Engineer: The target is the bacterial mitomycin resistance protein: MNPNKVKRNNIVKLTDLPNIGKAMEQDLLLLGINKPSDLTEKNPYELYEDLCQKTGIKHDLCVLDVFISITRFMDGGEPKFWWEFTEERKRHIDDLE

The starting antibody Fv is: VH: QVQLVQSGAEVKKPGSSVKVSCKASGGSISSDGISWVRQAPGQGLEWMGWINSSRGLTNYAQKFQGRVIITADESSNTAYMELNSLKSEDTAVYYCAKPIPRRSKRYSLFRSGALGIWGQGTMVTVSS VL: DIVLTQTPLSLPVSLGDQASISCRSSQSLLDPKLVIVLHWYLQKPGQSPKLLIYKTSKRFSGVPDRFSGSGSGTDFTLKISRVEAEDLGVYFCSQTNIAMRGTFGAGTKLELK

Here is the predicted structure of the unmutated complex.
Amino acid sequence: MNPNKVKRNNIVKLTDLPNIGKAMEQDLLLLGINKPSDLTEKNPYELYEDLCQKTGIKHDLCVLDVFISITRFMDGGEPKFWWEFTEERKRHIDDLE
Amino acid sequence: QVQLVQSGAEVKKPGSSVKVSCKASGGSISSDGISWVRQAPGQGLEWMGWINSSRGLTNYAQKFQGRVIITADESSNTAYMELNSLKSEDTAVYYCAKPIPRRSKRYSLFRSGALGIWGQGTMVTVSS
Amino acid sequence: DIVLTQTPLSLPVSLGDQASISCRSSQSLLDPKLVIVLHWYLQKPGQSPKLLIYKTSKRFSGVPDRFSGSGSGTDFTLKISRVEAEDLGVYFCSQTNIAMRGTFGAGTKLELK
Repeated sequence: MNPNKVKRNNIVKLTDLPNIGKAMEQDLLLLGINKPSDLTEKNPYELYEDLCQKTGIKHDLCVLDVFISITRFMDGGEPKFWWEFTEERKRHIDDLE
Repeated sequence: QVQLVQSGAEVKKPGSSVKVSCKASGGSISSDGISWVRQAPGQGLEWMGWINSSRGLTNYAQKFQGRVIITADESSNTAYMELNSLKSEDTAVYYCAKPIPRRSKRYSLFRSGALGIWGQGTMVTVSS
Repeated sequence: DIVLTQTPLSLPVSLGDQASISCRSSQSLLDPKLVIVLHWYLQKPGQSPKLLIYKTSKRFSGVPDRFSGSGSGTDFTLKISRVEAEDLGVYFCSQTNIAMRGTFGAGTKLELK
């Protein structure tokens, strides 16, 4: 859903989450994430790695930024566009060392 | 440091099954997953599969698909490899091995898959 | 599956020699989607394999600096600058991908002349 249309009290299904369309919903289902509450306290970097391992391919890093956006939202943050997390992700990869 | 201790040698008849255990100490069996590798006498190494049970991930080599079952029991900190429908060609030393940990690595988002810790090996002999 | 071809299969040396072992892959390992990396192992007689080099050129903990790895694409090399007695055994190259799948080369036996 477009983040500007997301209402915290209207979150029932995965596609109600910011930045989640049909393709991203299928990725979440593949990871065993069937509903928004399954994202609480999940690490988006681990979700991304698990998706890549399970599918056998490296996904575009925007997928990781989407996972940051939805886990942040489920942990109380504002609904934001995925590209607003790109700089944070780039710093986090360098800072894991 | 993690150590891997495997079950003892086994002698099996063709058509039977074998289940080899691999117990971790000094670390979790599921952390970064665990691989199984075999080596026939005088031969090279052959990857069989990998599991990370805490993350629900399992992969098998195509050659063993349908004959191999890799599991882990987190409560006993032990992984298992079961090979069914044994043939004489399955006579080998079977190793469990763990990837080097990704944690604290700034160079890569992903695990390298390099096997840093190996069990002592389990000889399985298949003869009639 | 990616086939790794090692040359030579047997490498007779004298102690103190430089040794060089080649590993050639059946396809380029420069695949941005599969994320394929190359590693080297040593198996001494009667022992489990031990990791020497991972991700082409990185020495594993405790590995002496006389071991070096290099290469890219399809061609990879392990070098030993001065062979010592504890270096004797069989060397395997190996590749792994993002799914934790892998294959091994057939091995190169480093042995005394």

How does it sit?

Analyst: H: and L: mark the heavy and light chains, each numbered sequentially; unprefixed residues are the target's. All structures and outcomes here are computed, not measured.

In CDR-H2, H:R55 pairs with E46 and D50, while H:L57 lies against Q53 and K54. In CDR-H3, H:R102 and H:R111 pair with E49, and H:L109 and H:F110 cover Y48. L:I98 in CDR-L3 rests on C52 and the G56–K58 loop, which CDR-L1 also reaches.

Engineer: Does N to Q at position H:59 undermine the starting design?

Analyst: No, predicted binding keeps pace. The longer amide grazes K54 as well as Q53 but grips neither, so the start remains the running best.

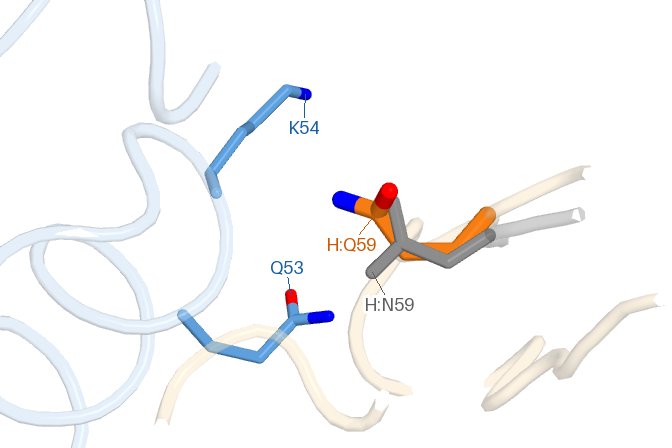
H:N59Q near Q53 and K54, with old side chains gray, new ones orange and target residues blue. Dashes in these pictures mark polar contacts in a single prediction; some don't hold up in repeat predictions, and the text doesn't count them.

Engineer: Would G to D at H:56 with L to Y at H:57 make binding worse or better?

Analyst: Better, as modelled, and both carry forward. H:D56 forms a salt bridge with K54, and H:Y57 lies against that lysine, although H:R55 lets go of E46. Either substitution could be responsible.

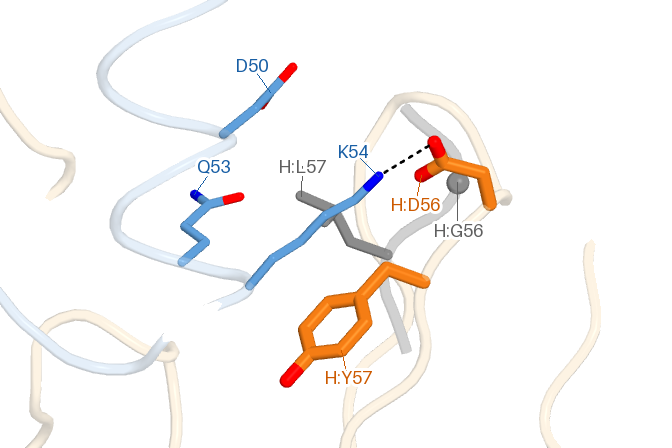
H:G56D and H:L57Y with D50, Q53 and K54.

Engineer: Any binding penalty from Y to F at H:107?

Analyst: None predicted, and no bonus, so tyrosine stays. Its hydrogen bond to N43 and contact with Y45 seem dispensable here; phenylalanine merely brushes H92 and D94.

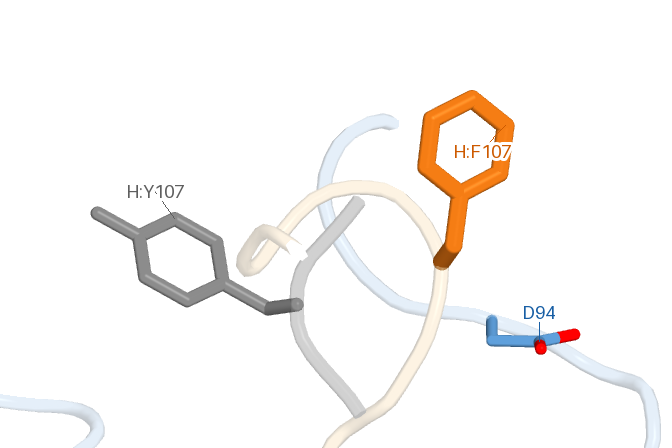
H:Y107F near D94, with the old binder overlaid on the new pose.

Engineer: What are R to E at H:106 and L to Y at H:109 likely to do?

Analyst: Likely diminish binding. Position H:106 loses its faint touch on R91, and tyrosine abandons leucine's hydrophobic seat on Y48 and I93. The charge reversal may also matter near this acidic surface.

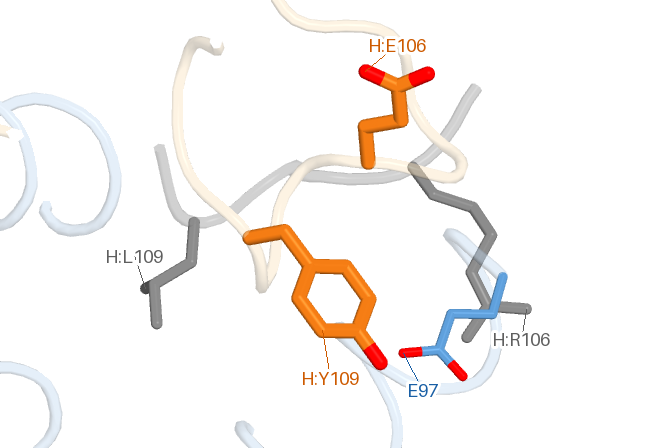
H:R106E and H:L109Y near E97, with the old binder overlaid on the new pose.

Engineer: Do R to K at H:102, L to Y at H:109 and K to L at L:33 undermine the running best?

Analyst: No, the variant keeps pace in the predictions, but isn't kept. Lysine preserves the E49 salt bridge, and tyrosine again leaves Y48. The pose shifts, with L:L33 trading a backbone bond to K58 for L61, R89 and I93, perhaps offsetting the losses.

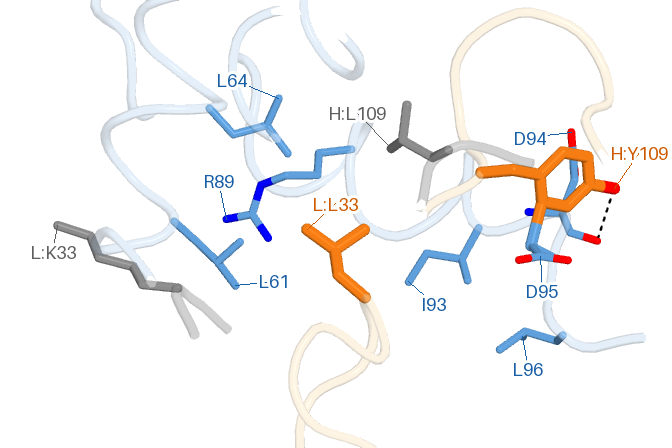
H:L109Y and L:K33L near L61, I93 and L96, with the old binder overlaid on the new pose.

Engineer: Would R to L at H:55 with G to S at L:102 be worse or better?

Analyst: Better, computationally, and both are kept. The arginine has no stable contact in the running best, whereas leucine settles against D50 and its backbone bonds to K54. H:W50 and H:Y57 gain hydrogen bonds to Q53, though the H:D56 salt bridge goes. Position L:102 stays off the target, so leucine is the likelier contributor.

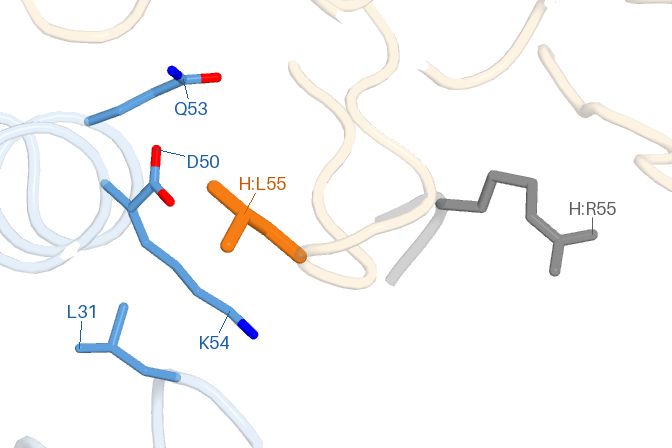
H:R55L with D50, Q53 and K54, with the old binder overlaid on the new pose.

Engineer: Any penalty from N to Q at H:52, R to N at H:111 and I to Y at L:98?

Analyst: Yes, a large predicted one. The variant cannot be placed reliably, so its contacts are unknown. Removing H:R111's salt bridge to E49 or crowding L:I98's site beside C52 could each be costly.

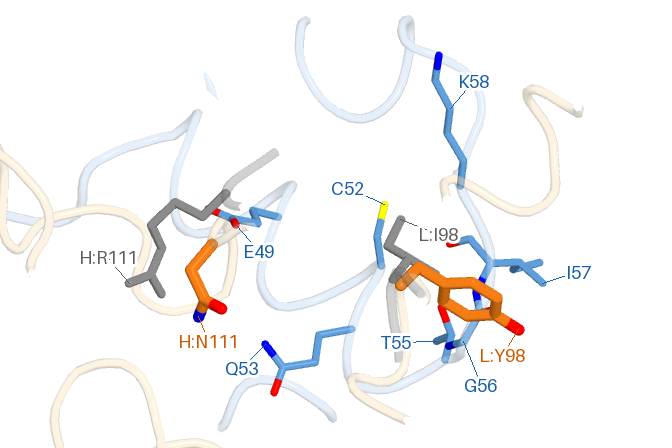
H:R111N and L:I98Y near E49, C52 and K58, with the variant overlaid on the earlier pose.

Engineer: What about N to R at H:52, R to W at H:102 and L to Y at L:34?

Analyst: They likely enhance binding, and become part of the running best. H:R52 reaches D50 for a salt bridge, and L:Y34 leans on I57. H:W102 gives up salt bridges to E46, E49 and D50, instead laying its ring against the two glutamates. H:S104 also gains a hydrogen bond to N43.

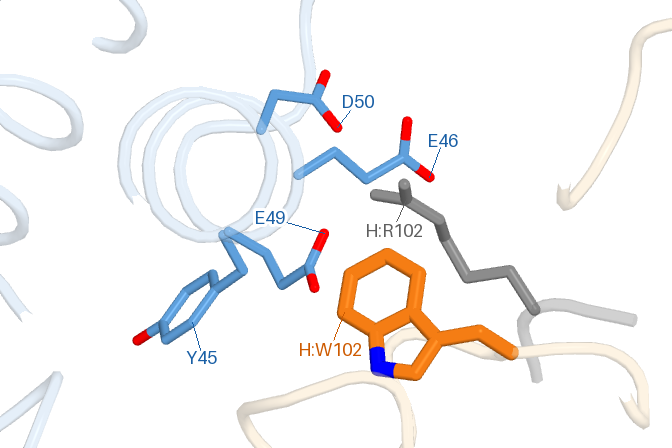
H:R102W with Y45, E46, E49 and D50.

Engineer: Does W to R at H:102 alone undermine that?

Analyst: Yes, predicted binding falls, so tryptophan stays. Arginine regains the E49 salt bridge, but the ring's packing and the H:S104 bond to N43 disappear. Covering the glutamates' carbon stems apparently matters more here than matching their charge.

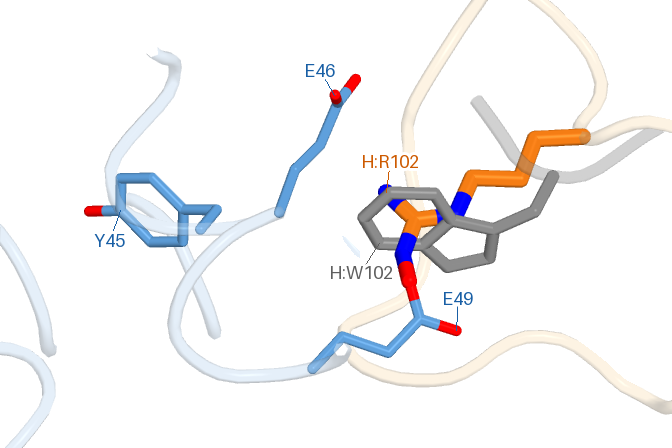
H:W102R with Y45, E46 and E49.

Engineer: Would G to D at H:116 be worse or better?

Analyst: Better in the model, and it carries forward. Neither residue holds the target, so direct contacts don't explain it. Replacing a flexible glycine may steady CDR-H3, where H:S104 gains a backbone bond to H92 and H:R111 loses one to E49.

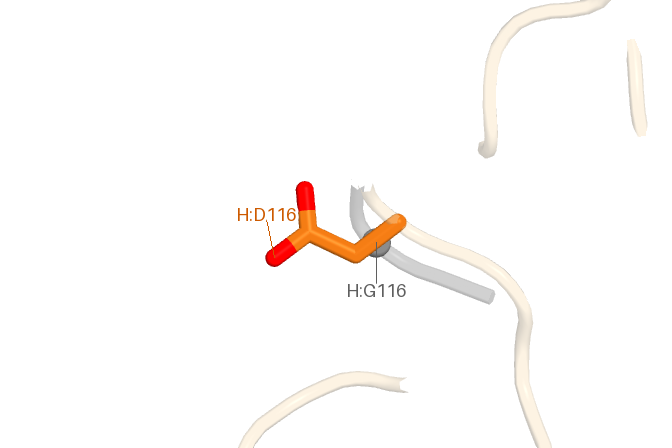
H:G116D, with no target residue close enough to draw.

Engineer: Any penalty from L to F at H:109?

Analyst: Yes, one is predicted. Phenylalanine adds L64, I93 and L96 to leucine's contact with Y48, yet H:S104 loses its hydrogen bonds and H:W102 leaves E49. The ring may gain its contacts by displacing the rest of the loop.

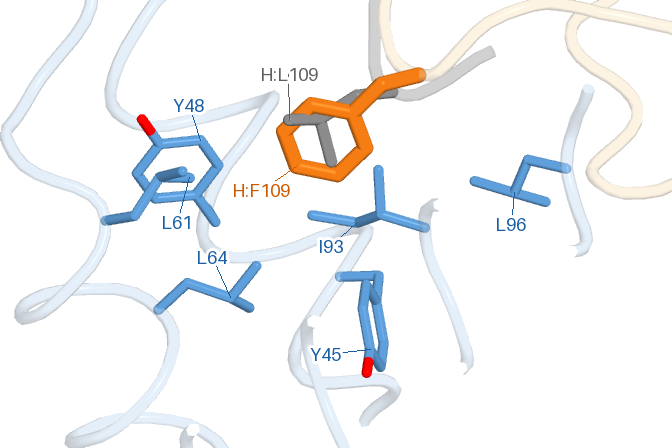
H:L109F with Y48, L64, I93 and L96.

Engineer: What are R to N at H:52, L to R at H:55 and S to Y at H:108 likely to do?

Analyst: Likely diminish binding sharply. H:R55 pairs with E46 and D50, and H:Y108 reaches L96 and E97. That apparently cannot replace H:R52's salt bridges to E49 and D50, leucine's hold on K54, and the lost H:W50 and H:S104 hydrogen bonds.

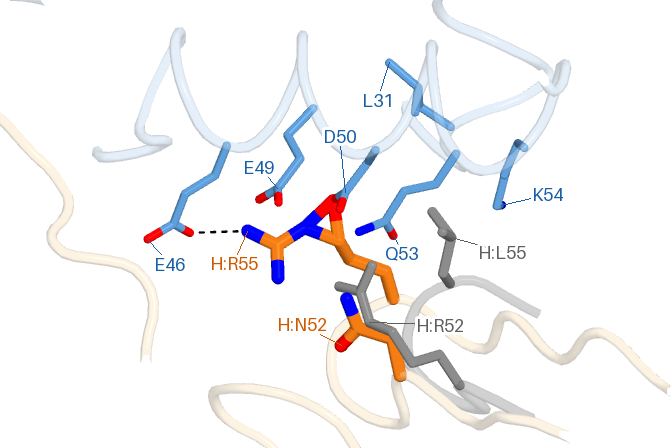
H:R52N and H:L55R with E46, E49, D50 and K54.

Engineer: Do I to V at L:98 and A to V at L:99 undermine the running best?

Analyst: Yes, severely, by prediction. The shorter L:V98 keeps C52 and G56 but misses I57 and K58. The bulkier L:V99 presses on Q53, perhaps explaining why H:Y57 and L:M100 lose contacts there.

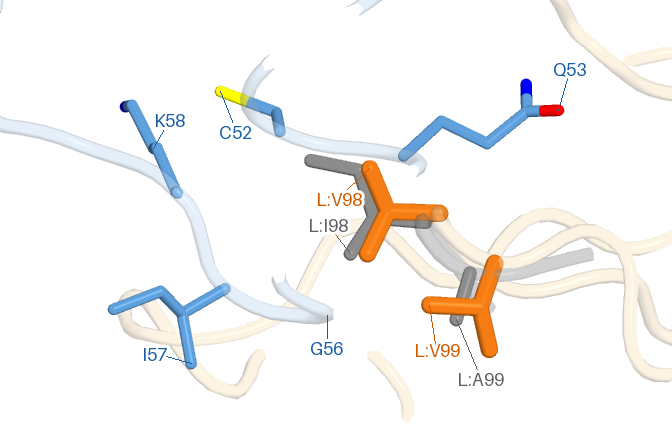
L:I98V and L:A99V with C52, Q53 and the G56–K58 loop.

Engineer: Would Y to S at H:57, S to N at H:104 and F to W at H:110 be worse or better?

Analyst: Far worse, as modelled. H:S57 no longer reaches Q53 or K54, and H:N104 loses N43, Y45 and H92. Tryptophan keeps phenylalanine's partners, so the other substitutions are the stronger suspects.

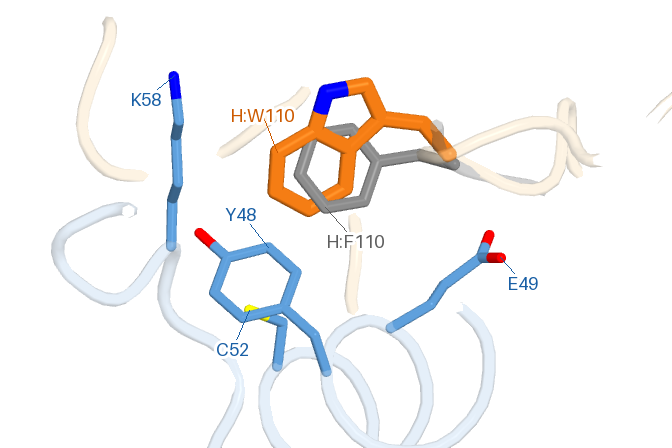
H:F110W with Y48, E49, C52 and K58.

Engineer: Any penalty from R to N at H:52 with Y to L at H:57?

Analyst: Yes, a heavy predicted one. Asparagine bonds to Q53 but cannot form arginine's salt bridges. Leucine still covers Q53 and K54 but drops tyrosine's hydrogen bond to the Q53 backbone. Their shares can't be separated.

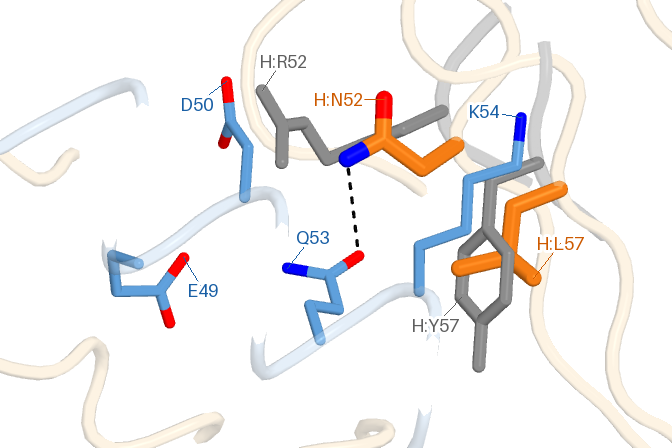
H:R52N and H:Y57L with E49, D50, Q53 and K54.

Engineer: What would Y to R at H:57, S to L at H:104 and F to L at H:110 do?

Analyst: Likely diminish binding greatly. H:R57 bonds to the target's backbone but brings positive charge beside K54. H:L104 keeps Y45 while losing the N43 and H92 bonds, and H:L110 meets the same partners with less surface. Any of these could contribute.

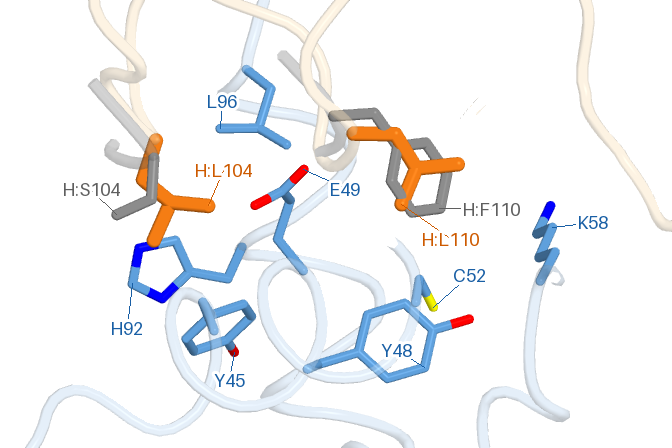
H:S104L and H:F110L with Y45, Y48, C52 and H92.

Engineer: Do Y to W at H:107 and L to F at H:109 undermine the running best?

Analyst: Yes, expected binding drops steeply. Both rings meet I93, and tryptophan reaches Y45, but position H:109 leaves Y48. H:S104 loses its bonds and H:R52 releases E49, again suggesting that bulk unsettles the loop.

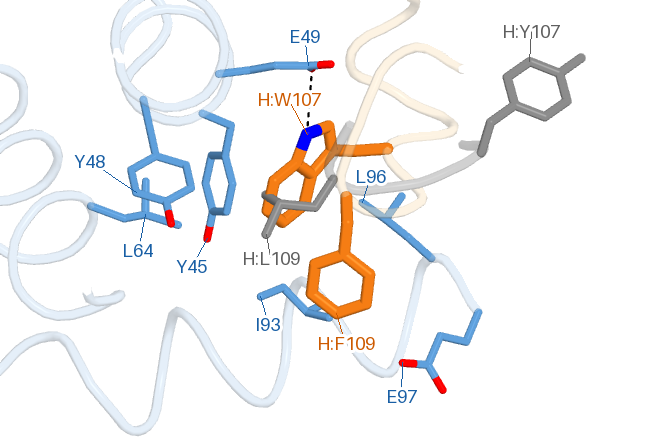
H:Y107W and H:L109F with Y45, Y48 and I93.

Engineer: Would S to G at H:108 with M to A at L:100 be worse or better?

Analyst: Much worse, in the predictions. Alanine scarcely reaches Q53, where methionine rests. Glycine skims L96 and E97 as serine does, but may loosen the loop, since H:S104's bonds vanish.

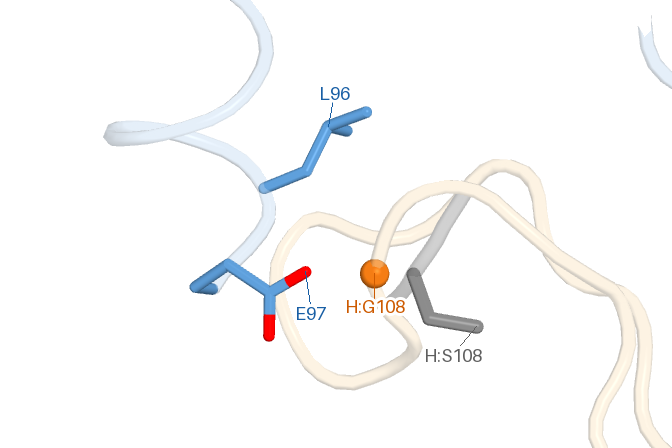
H:S108G with L96 and E97.

Engineer: Which design is best overall?

Analyst: The variant that introduces H:D116, which also carries H:R52, H:L55, H:D56, H:Y57, H:W102, L:Y34 and L:S102. Its interface is confidently modelled, and its predicted binding is far better than the start's: VH: QVQLVQSGAEVKKPGSSVKVSCKASGGSISSDGISWVRQAPGQGLEWMGWIRSSLDYTNYAQKFQGRVIITADESSNTAYMELNSLKSEDTAVYYCAKPIPWRSKRYSLFRSGALDIWGQGTMVTVSS VL: DIVLTQTPLSLPVSLGDQASISCRSSQSLLDPKYVIVLHWYLQKPGQSPKLLIYKTSKRFSGVPDRFSGSGSGTDFTLKISRVEAEDLGVYFCSQTNIAMRSTFGAGTKLELK

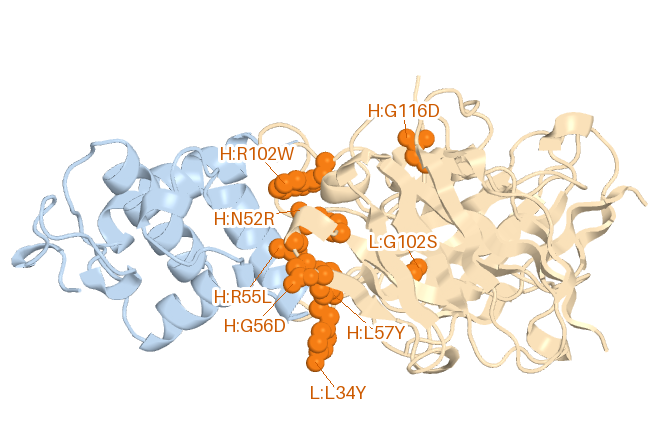
The final complex, with target pale blue, binder pale orange and changed side chains as orange spheres.

Engineer: What does this target want from a binder?

Analyst: The predictions favor a close fit along the helix running from Y45 to K54. That means arginines at H:52 and H:111 for E49 and D50, but tryptophan at H:102 over the glutamates. Around Q53 and K54, they favor H:L55 and L:M100 for packing, with H:W50 and H:Y57 supplying hydrogen bonds.

H:L109 and H:F110 provide hydrophobic cover for Y48, while L:I98 and CDR-L1, including L:Y34, hold the G56–K58 loop. Small, polar H:S104 links N43 and H92, and H:D116 seems to help indirectly. Only H:W102, H:D116 and H:L109 have their advantage isolated by single substitutions.

The predictions discourage aromatic rings at H:109, trimming the CDR-L3 side chains, and adding salt bridges or bulk at the expense of neighboring contacts.